Side-chain replacements in a nanobody against an RNA-binding S4 domain-containing protein

The target was an RNA-binding S4 domain-containing protein from Eubacteriales: MKQQISIDTPFIRLCDLLKYSGAAETGGQAKLVIQSGEVLVNGEVCTMRGKKLYHGDVAAYGGAEYEVCAPSSGSPAPEDPDTAAQPNTPHAGT

The starting nanobody, numbered sequentially along its chain, was: QVQLQESGGGLEQAGDSLRLSCAASGLIPNVAGSGWFRQAPGKEREFVAYIGVLTGSLYYTNSVKGRFTISRDNAKNTVYLQMNSLKPEDTAVYYCARIALRDGGGGREVYYYWGQGTQVTVSS

This is the structural model for those sequences.
Amino acid sequence: MKQQISIDTPFIRLCDLLKYSGAAETGGQAKLVIQSGEVLVNGEVCTMRGKKLYHGDVAAYGGAEYEVCAPSSGSPAPEDPDTAAQPNTPHAGT
Amino acid sequence: QVQLQESGGGLEQAGDSLRLSCAASGLIPNVAGSGWFRQAPGKEREFVAYIGVLTGSLYYTNSVKGRFTISRDNAKNTVYLQMNSLKPEDTAVYYCARIALRDGGGGREVYYYWGQGTQVTVSS
């Protein structure tokens, strides 16, 4: 199961993502599961509860994935895939 | 020293099933979880599956979800990967890993113990 988690900042710390998404009910639970190696970030085990996650980063825990959707800083990377034939990128979080 | 040994690889046809095993020769302290990774020719090693010790959380890379299952048998110190509905793109050397945590000067460090790999080849 994959959930997109909208934030209104450029990044969110891993422990806050788990709390904000509801994957962990408390900061203590988030700290425990991260520091116990139960959480992957972009396919790698991450024990740093303060790991900064940016737009497009994915945390995995409990059989679910949580993808960070941050607002563009007013200008999503317009050269990311070439602008030829690109549709407008929808803005995350309004 | 502790060694991990994969077994069960081989040549299969698309649609077939295969079960990989990964036995550890001794105890690894503070294991946080176990995983399977694979490396196809000319590609970097990629994550396939992970099972965490604390909660038994399971995670799979998208291309294998619904087809592969990771499990463990703690009494045998062995981790398995059941691979169903094999596809040619599953062709790779499969590595098992144990992920251990150790206290370092700045907190808990993640250490991977790797097996030597077993070849899985899937023909169409």

All structures were computer models, and the effects on binding were predicted from them rather than measured.

1. The first mutant was Tyr50His/Leu54Ile/Leu101Ile. In the nanobody's CDR2, Tyr50 had hydrogen-bonded to the target's Gly37 backbone and rested on its Leu40 and Val45, while Leu54 touched target Leu32, Ser36 and Glu38. In CDR3, Leu101 lay against target Ser36 and Thr47. The replacements were predicted to boost affinity greatly, and this mutant became the template, the design on which further changes were made.

His50 kept only target Leu40, Ile54 kept only packing against Glu38, and Ile101 sat on Gly37 and Thr47. The hydrogen bonds from nanobody residues 53 to 55 to target Glu38 disappeared. In exchange, nanobody Ala32 reached target Gly37, and nanobody Tyr59 gained hydrogen bonds to the backbone of target Tyr61 and Gly63. The smaller ring and reshaped aliphatic side chains may have let the nanobody settle closer to that backbone, though no single replacement could be credited.

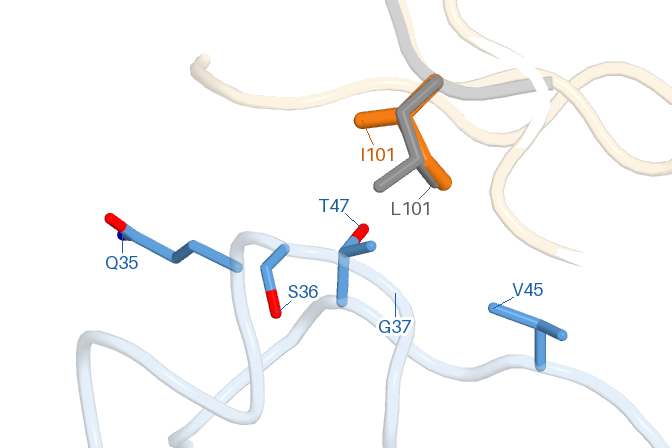
Leu101Ile near target Gly37 and Thr47, with the old binder laid onto the new pose (old side chain gray, new one orange, target residues blue). Throughout, dashed lines are the polar contacts of just the one model drawn; the text goes by what most predictions agree on, which may be fewer bonds.

2. Ser57Asn/Tyr59Met changed CDR2. Ser57 had only grazed target Gly62 and Gly63, whereas Tyr59 lay across the surface around target Leu40 and Ala60 and hydrogen-bonded to the backbone of Tyr61, Gly62 and Gly63. Relative to the template, predicted binding deteriorated sharply. The mutant could not be placed reliably on the target, so its contacts were unknown. Methionine has neither a flat ring nor a hydroxyl, which made the loss of Tyr59 the likelier cause.

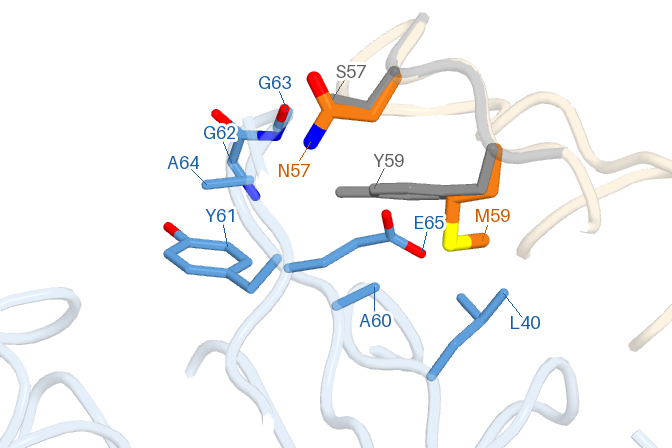
Tyr59Met and Ser57Asn laid onto the template's pose, with target Leu40 and Ala60 through Glu65.

3. Ala32Pro/Arg108Lys/Glu109Leu involved CDR1 and CDR3. Ala32 had touched target Gly37, Arg108 had packed against and hydrogen-bonded with target Gln35 and Thr47, and Glu109 had just brushed Thr47. Compared with the template, the mutant's modelled binding was judged far worse. No dependable complex emerged. Proline may have distorted CDR1, and lysine may have failed to reproduce arginine's contacts, but these effects could not be separated.

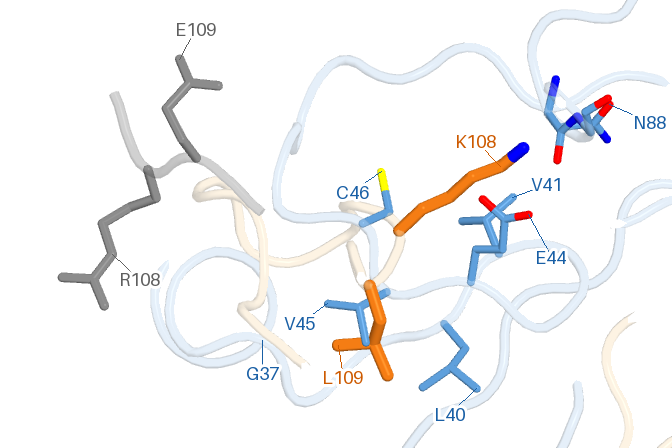
Arg108Lys and Glu109Leu laid onto the template's pose, with target residues including Gly37, Leu40, Glu44 and Val45.

4. Ser57Asp/Val110Ile/Tyr112Leu combined the marginal Ser57 with two CDR3 positions. Val110 had rested on target Val45 and Thr47, and Tyr112 had hydrogen-bonded to the Val45 backbone. This set was predicted to underperform the template by a wide margin, and its binding geometry was unresolved. A leucine side chain cannot make tyrosine's hydrogen bond, and isoleucine's extra carbon may have crowded a site that valine already filled.

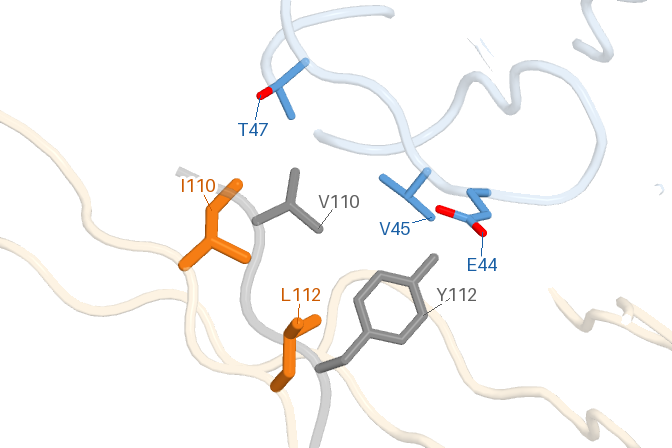
Val110Ile and Tyr112Leu laid onto the template's pose, with target Glu44, Val45 and Thr47.

5. His50Tyr/Ile99Val/Ile101Leu restored two starting residues and shortened Ile99 in CDR3. His50 had touched target Leu40, Ile99 target Val45, and Ile101 target Gly37 and Thr47. Taken together, the replacements appeared to disfavor binding strongly in the model.

Tyr50 regained its bond to target Gly37, Leu101 returned to target Ser36, and Val99 still reached Val45. Nanobody Thr55 bonded to target Glu38 again, while Tyr59 lost its bonds to the target's Tyr61 and Gly63 backbone. This partial return to the starting arrangement suggested that His50, Ile101 or both supported the preferred seating, and that the Tyr59 bonds were worth more than the ones recovered.

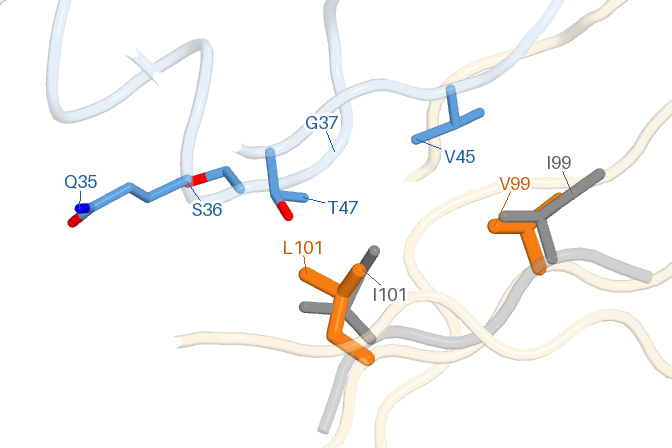
Ile101Leu and Ile99Val with target Gln35, Ser36, Gly37, Val45 and Thr47.

6. In Ile54Tyr/Ser57Arg/Ile101Val, the outgoing Ile54 had leaned on target Glu38, Ser57 had skimmed Gly62 and Gly63, and Ile101 had covered Gly37 and Thr47. Introducing these replacements was predicted to lower binding substantially. Modelling gave no trustworthy orientation. Two bulky side chains might have been hard to fit along CDR2, and valine offered less packing surface at 101.

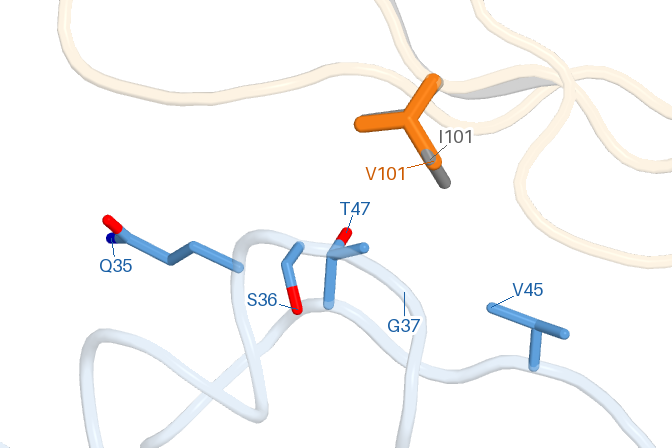
Ile101Val laid onto the template's pose, with target Gln35 through Gly37, Val45 and Thr47.

7. Ala32Gln/Ile99Trp/Arg108Leu altered the residues facing, respectively, target Gly37, Val45, and the pair Gln35 and Thr47. The combination severely compromised predicted affinity and left no reliable contacts to inspect. Crowding was a plausible reason, since glutamine and tryptophan are much larger than the residues they replaced, both of which already reached the target.

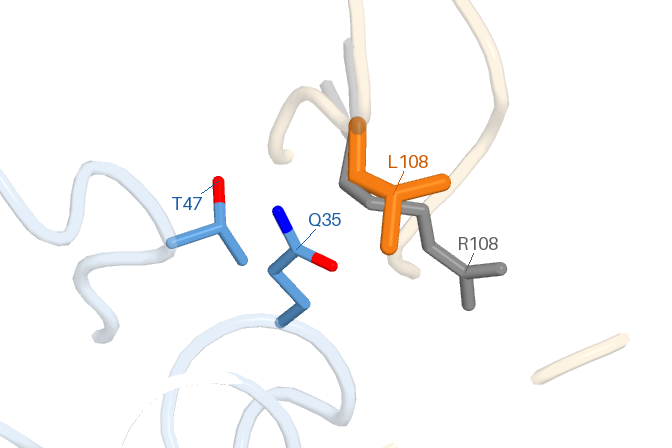
Arg108Leu laid onto the template's pose, with target Gln35 and Thr47.

8. Ala32Val/Tyr59Thr/Ile101Leu changed both residues resting on target Gly37, along with the tyrosine that bonded to the target backbone from Tyr61 to Gly63. Computed binding fell far below the template's, and the mutant's placement was uncertain. Threonine has a hydroxyl, but it was probably too short to reach tyrosine's partners or to cover target Leu40 and Ala60.

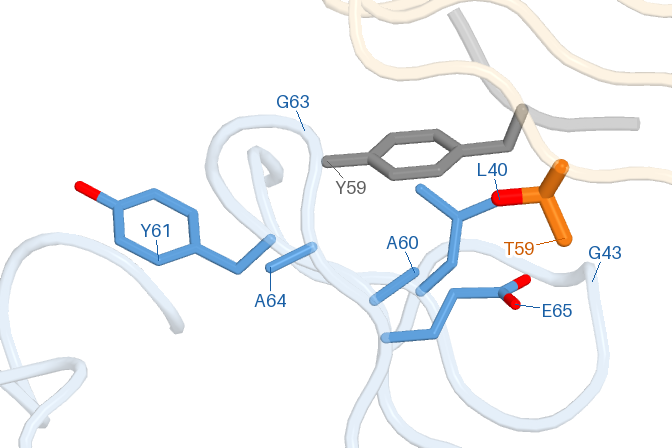
Tyr59Thr with target residues including Leu40, Ala60, Tyr61 and Gly63.

9. Next came Thr55Tyr/Ile99Leu/Ile101Leu. Thr55 in CDR2 had made only glancing contact with target Glu38, while the two isoleucines lay over target Val45, Gly37 and Thr47. Predicted binding was judged much worse than the template's, with no convincing bound arrangement. Leucine matches isoleucine in size but branches farther from the backbone, so shape may have mattered, although the large new ring at 55 could also have been responsible.

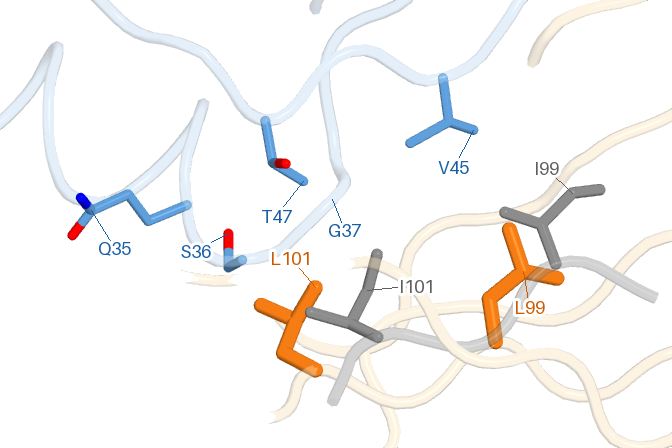
Ile101Leu and Ile99Leu with target Gln35, Ser36, Gly37, Val45 and Thr47.

10. Ser57Asn/Ile99Leu/Ile101Val again replaced the isoleucines over target Val45, Gly37 and Thr47, this time with the serine beside target Gly62 and Gly63. The set was computed to underperform the template badly. Its orientation was too doubtful for contacts to explain why. Each replacement had already appeared in another unfavorable mutant, but none had been tested alone.

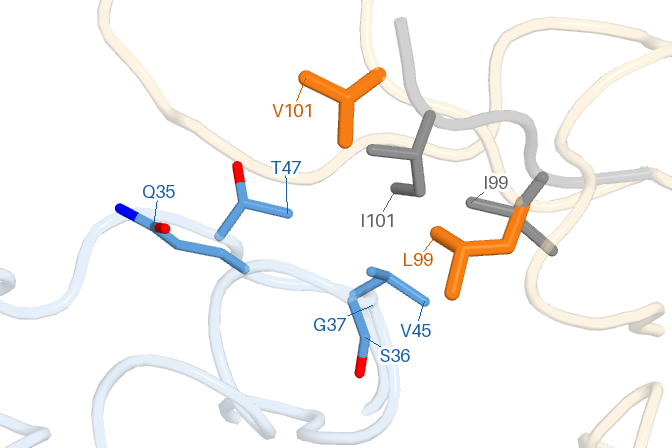
Ile101Val and Ile99Leu laid onto the template's pose, with target Gln35 through Gly37, Val45 and Thr47.

11. Ser57Ala/Arg108Pro replaced the serine bordering target Gly62 and Gly63 and the arginine that lay against, and hydrogen-bonded with, target Gln35 and Thr47. As a pair, the replacements appeared to favor binding in the model, and this mutant became the template.

Ala57 only grazed target Gly63. Pro108 gave up the bond to the Gln35 backbone, but still packed against Gln35 and Thr47 and kept its own backbone bond to Thr47. Arginine's charge and reach therefore seemed dispensable. Proline may have stiffened the glycine-rich CDR3 in a useful shape, though Ala57 could also have contributed.

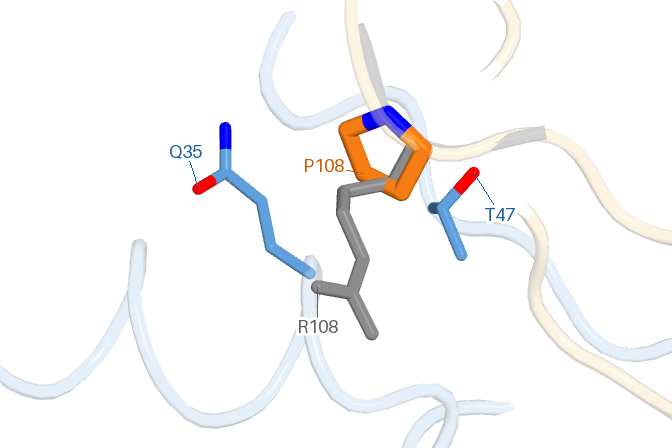
Arg108Pro with target Gln35 and Thr47.

12. His50Asn/Ile54Ser/Val110Lys changed three packing residues: His50 on target Leu40, Ile54 on target Glu38, and Val110 on target Val45 and Thr47. Introducing them was expected to lower binding greatly, and no well-defined complex was obtained. Asparagine and serine offered less surface for packing, and lysine would probably have put a charge against the nonpolar Val45.

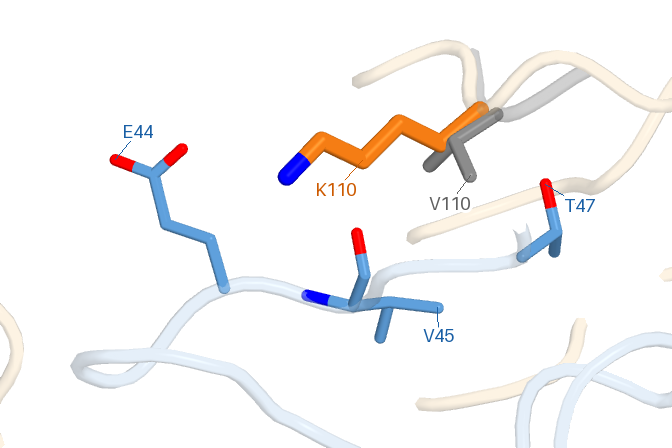
Val110Lys laid onto the template's pose, with target Glu44, Val45 and Thr47.

13. His50Phe/Tyr59Trp/Tyr112Gly exchanged three aromatic residues. His50 and Tyr59 had shared target Leu40, Tyr59 had bonded to the target backbone from Tyr61 to Gly63, and Tyr112 to that of Val45. The replacements were predicted to compromise affinity heavily, and the new contacts could not be established. Both tyrosine hydroxyls were gone, which probably cost hydrogen bonds at two separate parts of the site.

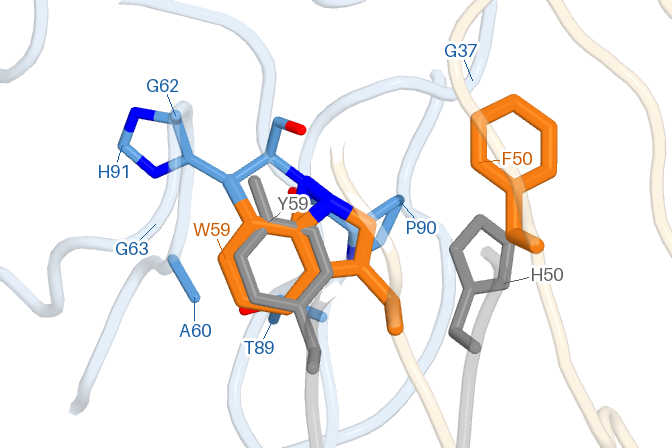
Tyr59Trp and His50Phe with target residues including Gly37, Ala60, Gly62 and Gly63.

14. Ile99Ala/Gly106Tyr/Tyr111Phe lay entirely in CDR3. Ile99 had touched target Val45, while Gly106 and Tyr111 had no consistent partner on the target. Relative to the template, predicted binding improved, and all three replacements were carried forward.

Ala99 still reached target Val45, and neither Tyr106 nor Phe111 formed a lasting contact, so the contacts did not explain the gain. An effect on loop shape was possible. Position 99 evidently did not need a large side chain, but this did not show that shrinking it was what helped.

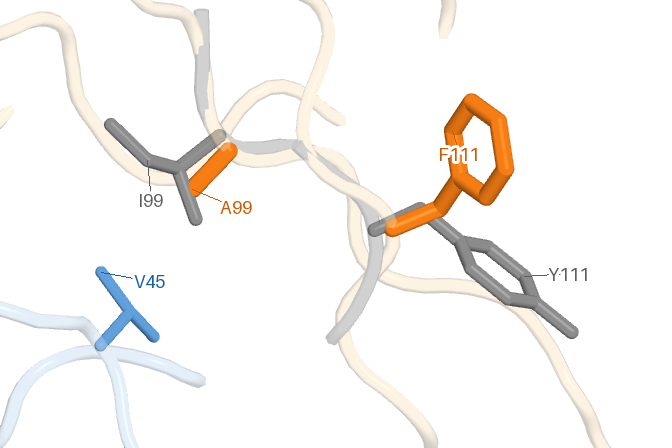
Ile99Ala and Tyr111Phe with target Val45, the old binder laid onto the new pose.

15. In Tyr59Ile/Val110Ala/Tyr112Phe, the original Tyr59 had covered target Leu40, Ala60, Gly63 and Glu65 while making its backbone bonds. Val110 had sat on target Val45 and Thr47, and Tyr112 had touched target Glu44 and bonded to Val45. Modelled binding was judged far poorer than the template's, with no credible placement. Phenylalanine kept the ring at 112, but neither it nor isoleucine could supply a side-chain hydrogen bond, and alanine likely thinned the packing at 110.

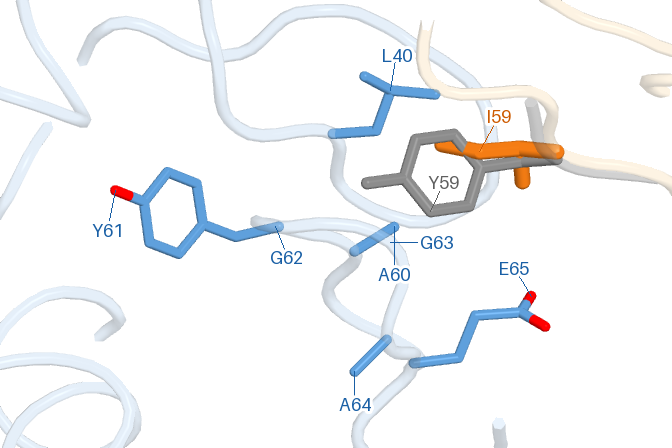
Tyr59Ile laid onto the template's pose, with target Leu40 and Ala60 through Glu65.

16. Ala32Gln/His50Ile/Tyr59His replaced the alanine on target Gly37, the histidine on target Leu40 and the tyrosine spanning target Leu40 and Ala60 to Gly63. The mutant was predicted to fall well short of the template, and its interface remained undetermined. Histidine is aromatic and can donate a hydrogen bond, but at 59 it probably lacked tyrosine's reach. Either of the other replacements could have added to the loss.

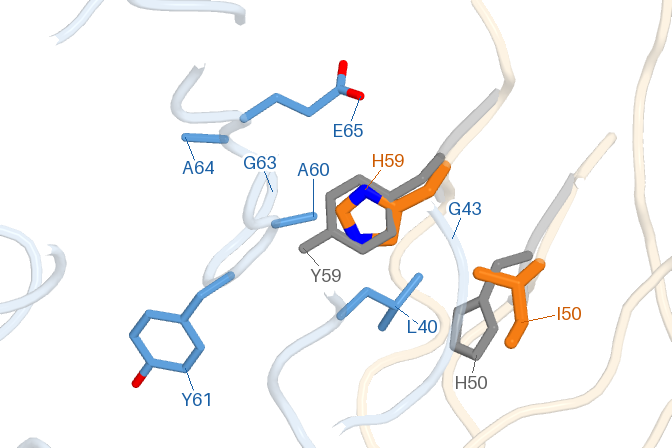
Tyr59His and His50Ile laid onto the template's pose, with target residues including Leu40, Ala60, Tyr61 and Gly63.

17. Ala57Leu/Ile101Pro/Pro108Asn changed Ala57, which had skimmed target Gly63, Ile101, which rested on target Gly37, and Pro108, which lay against target Gln35 and Thr47. Together, the replacements appeared strongly unfavorable for predicted binding, and no bound geometry could be trusted. Removing one proline and adding another may have reshaped CDR3, while leucine may have been too bulky at 57.

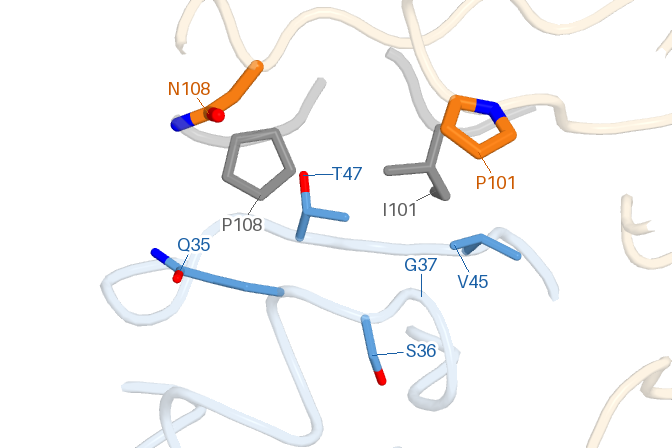
Pro108Asn and Ile101Pro laid onto the template's pose, with target Gln35 through Gly37, Val45 and Thr47.

The best design overall was mutant 14, which carried Tyr50His/Leu54Ile/Ser57Ala/Ile99Ala/Leu101Ile/Gly106Tyr/Arg108Pro/Tyr111Phe. It was predicted to bind far better than the starting nanobody, and its interface was modelled with confidence.

Its sequence was: QVQLQESGGGLEQAGDSLRLSCAASGLIPNVAGSGWFRQAPGKEREFVAHIGVITGALYYTNSVKGRFTISRDNAKNTVYLQMNSLKPEDTAVYYCARAAIRDGGYGPEVFYYWGQGTQVTVSS

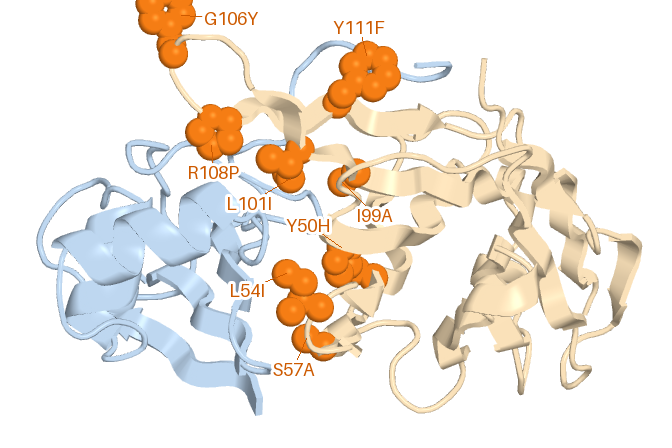
The whole final complex, with the target pale blue, the nanobody pale orange and side chains that differ from the start as orange spheres.

Against this target, the predictions favored compact packing around its Gly37, Leu40, Val45 and Thr47, combined with hydrogen bonds to its exposed backbone. Two nanobody tyrosines supplied such bonds: Tyr59 to target Tyr61, Gly62 and Gly63, and Tyr112 to target Val45. Every mutant that replaced either fared far worse, so both sites seemed to want a ring tipped with a hydroxyl. The framework also took part, with Phe37 on target Glu44, Phe47 on target Gly43, and Lys65 in a salt bridge with target Glu65.

Around those anchors, the favored nanobody had histidine at 50 against target Leu40, alanine at 32 and isoleucine at 101 against target Gly37, the small nonpolar Ala99 and Val110 over target Val45, and proline at 108 against target Gln35 and Thr47. The predictions argued against enlarging positions 32 or 57, placing tryptophan at 99 or a charge at 110, and recovering bonds to target Gly37 and Glu38 at the expense of those made by Tyr59. Since every mutant combined several replacements, these preferences were better supported as a set than at any one position.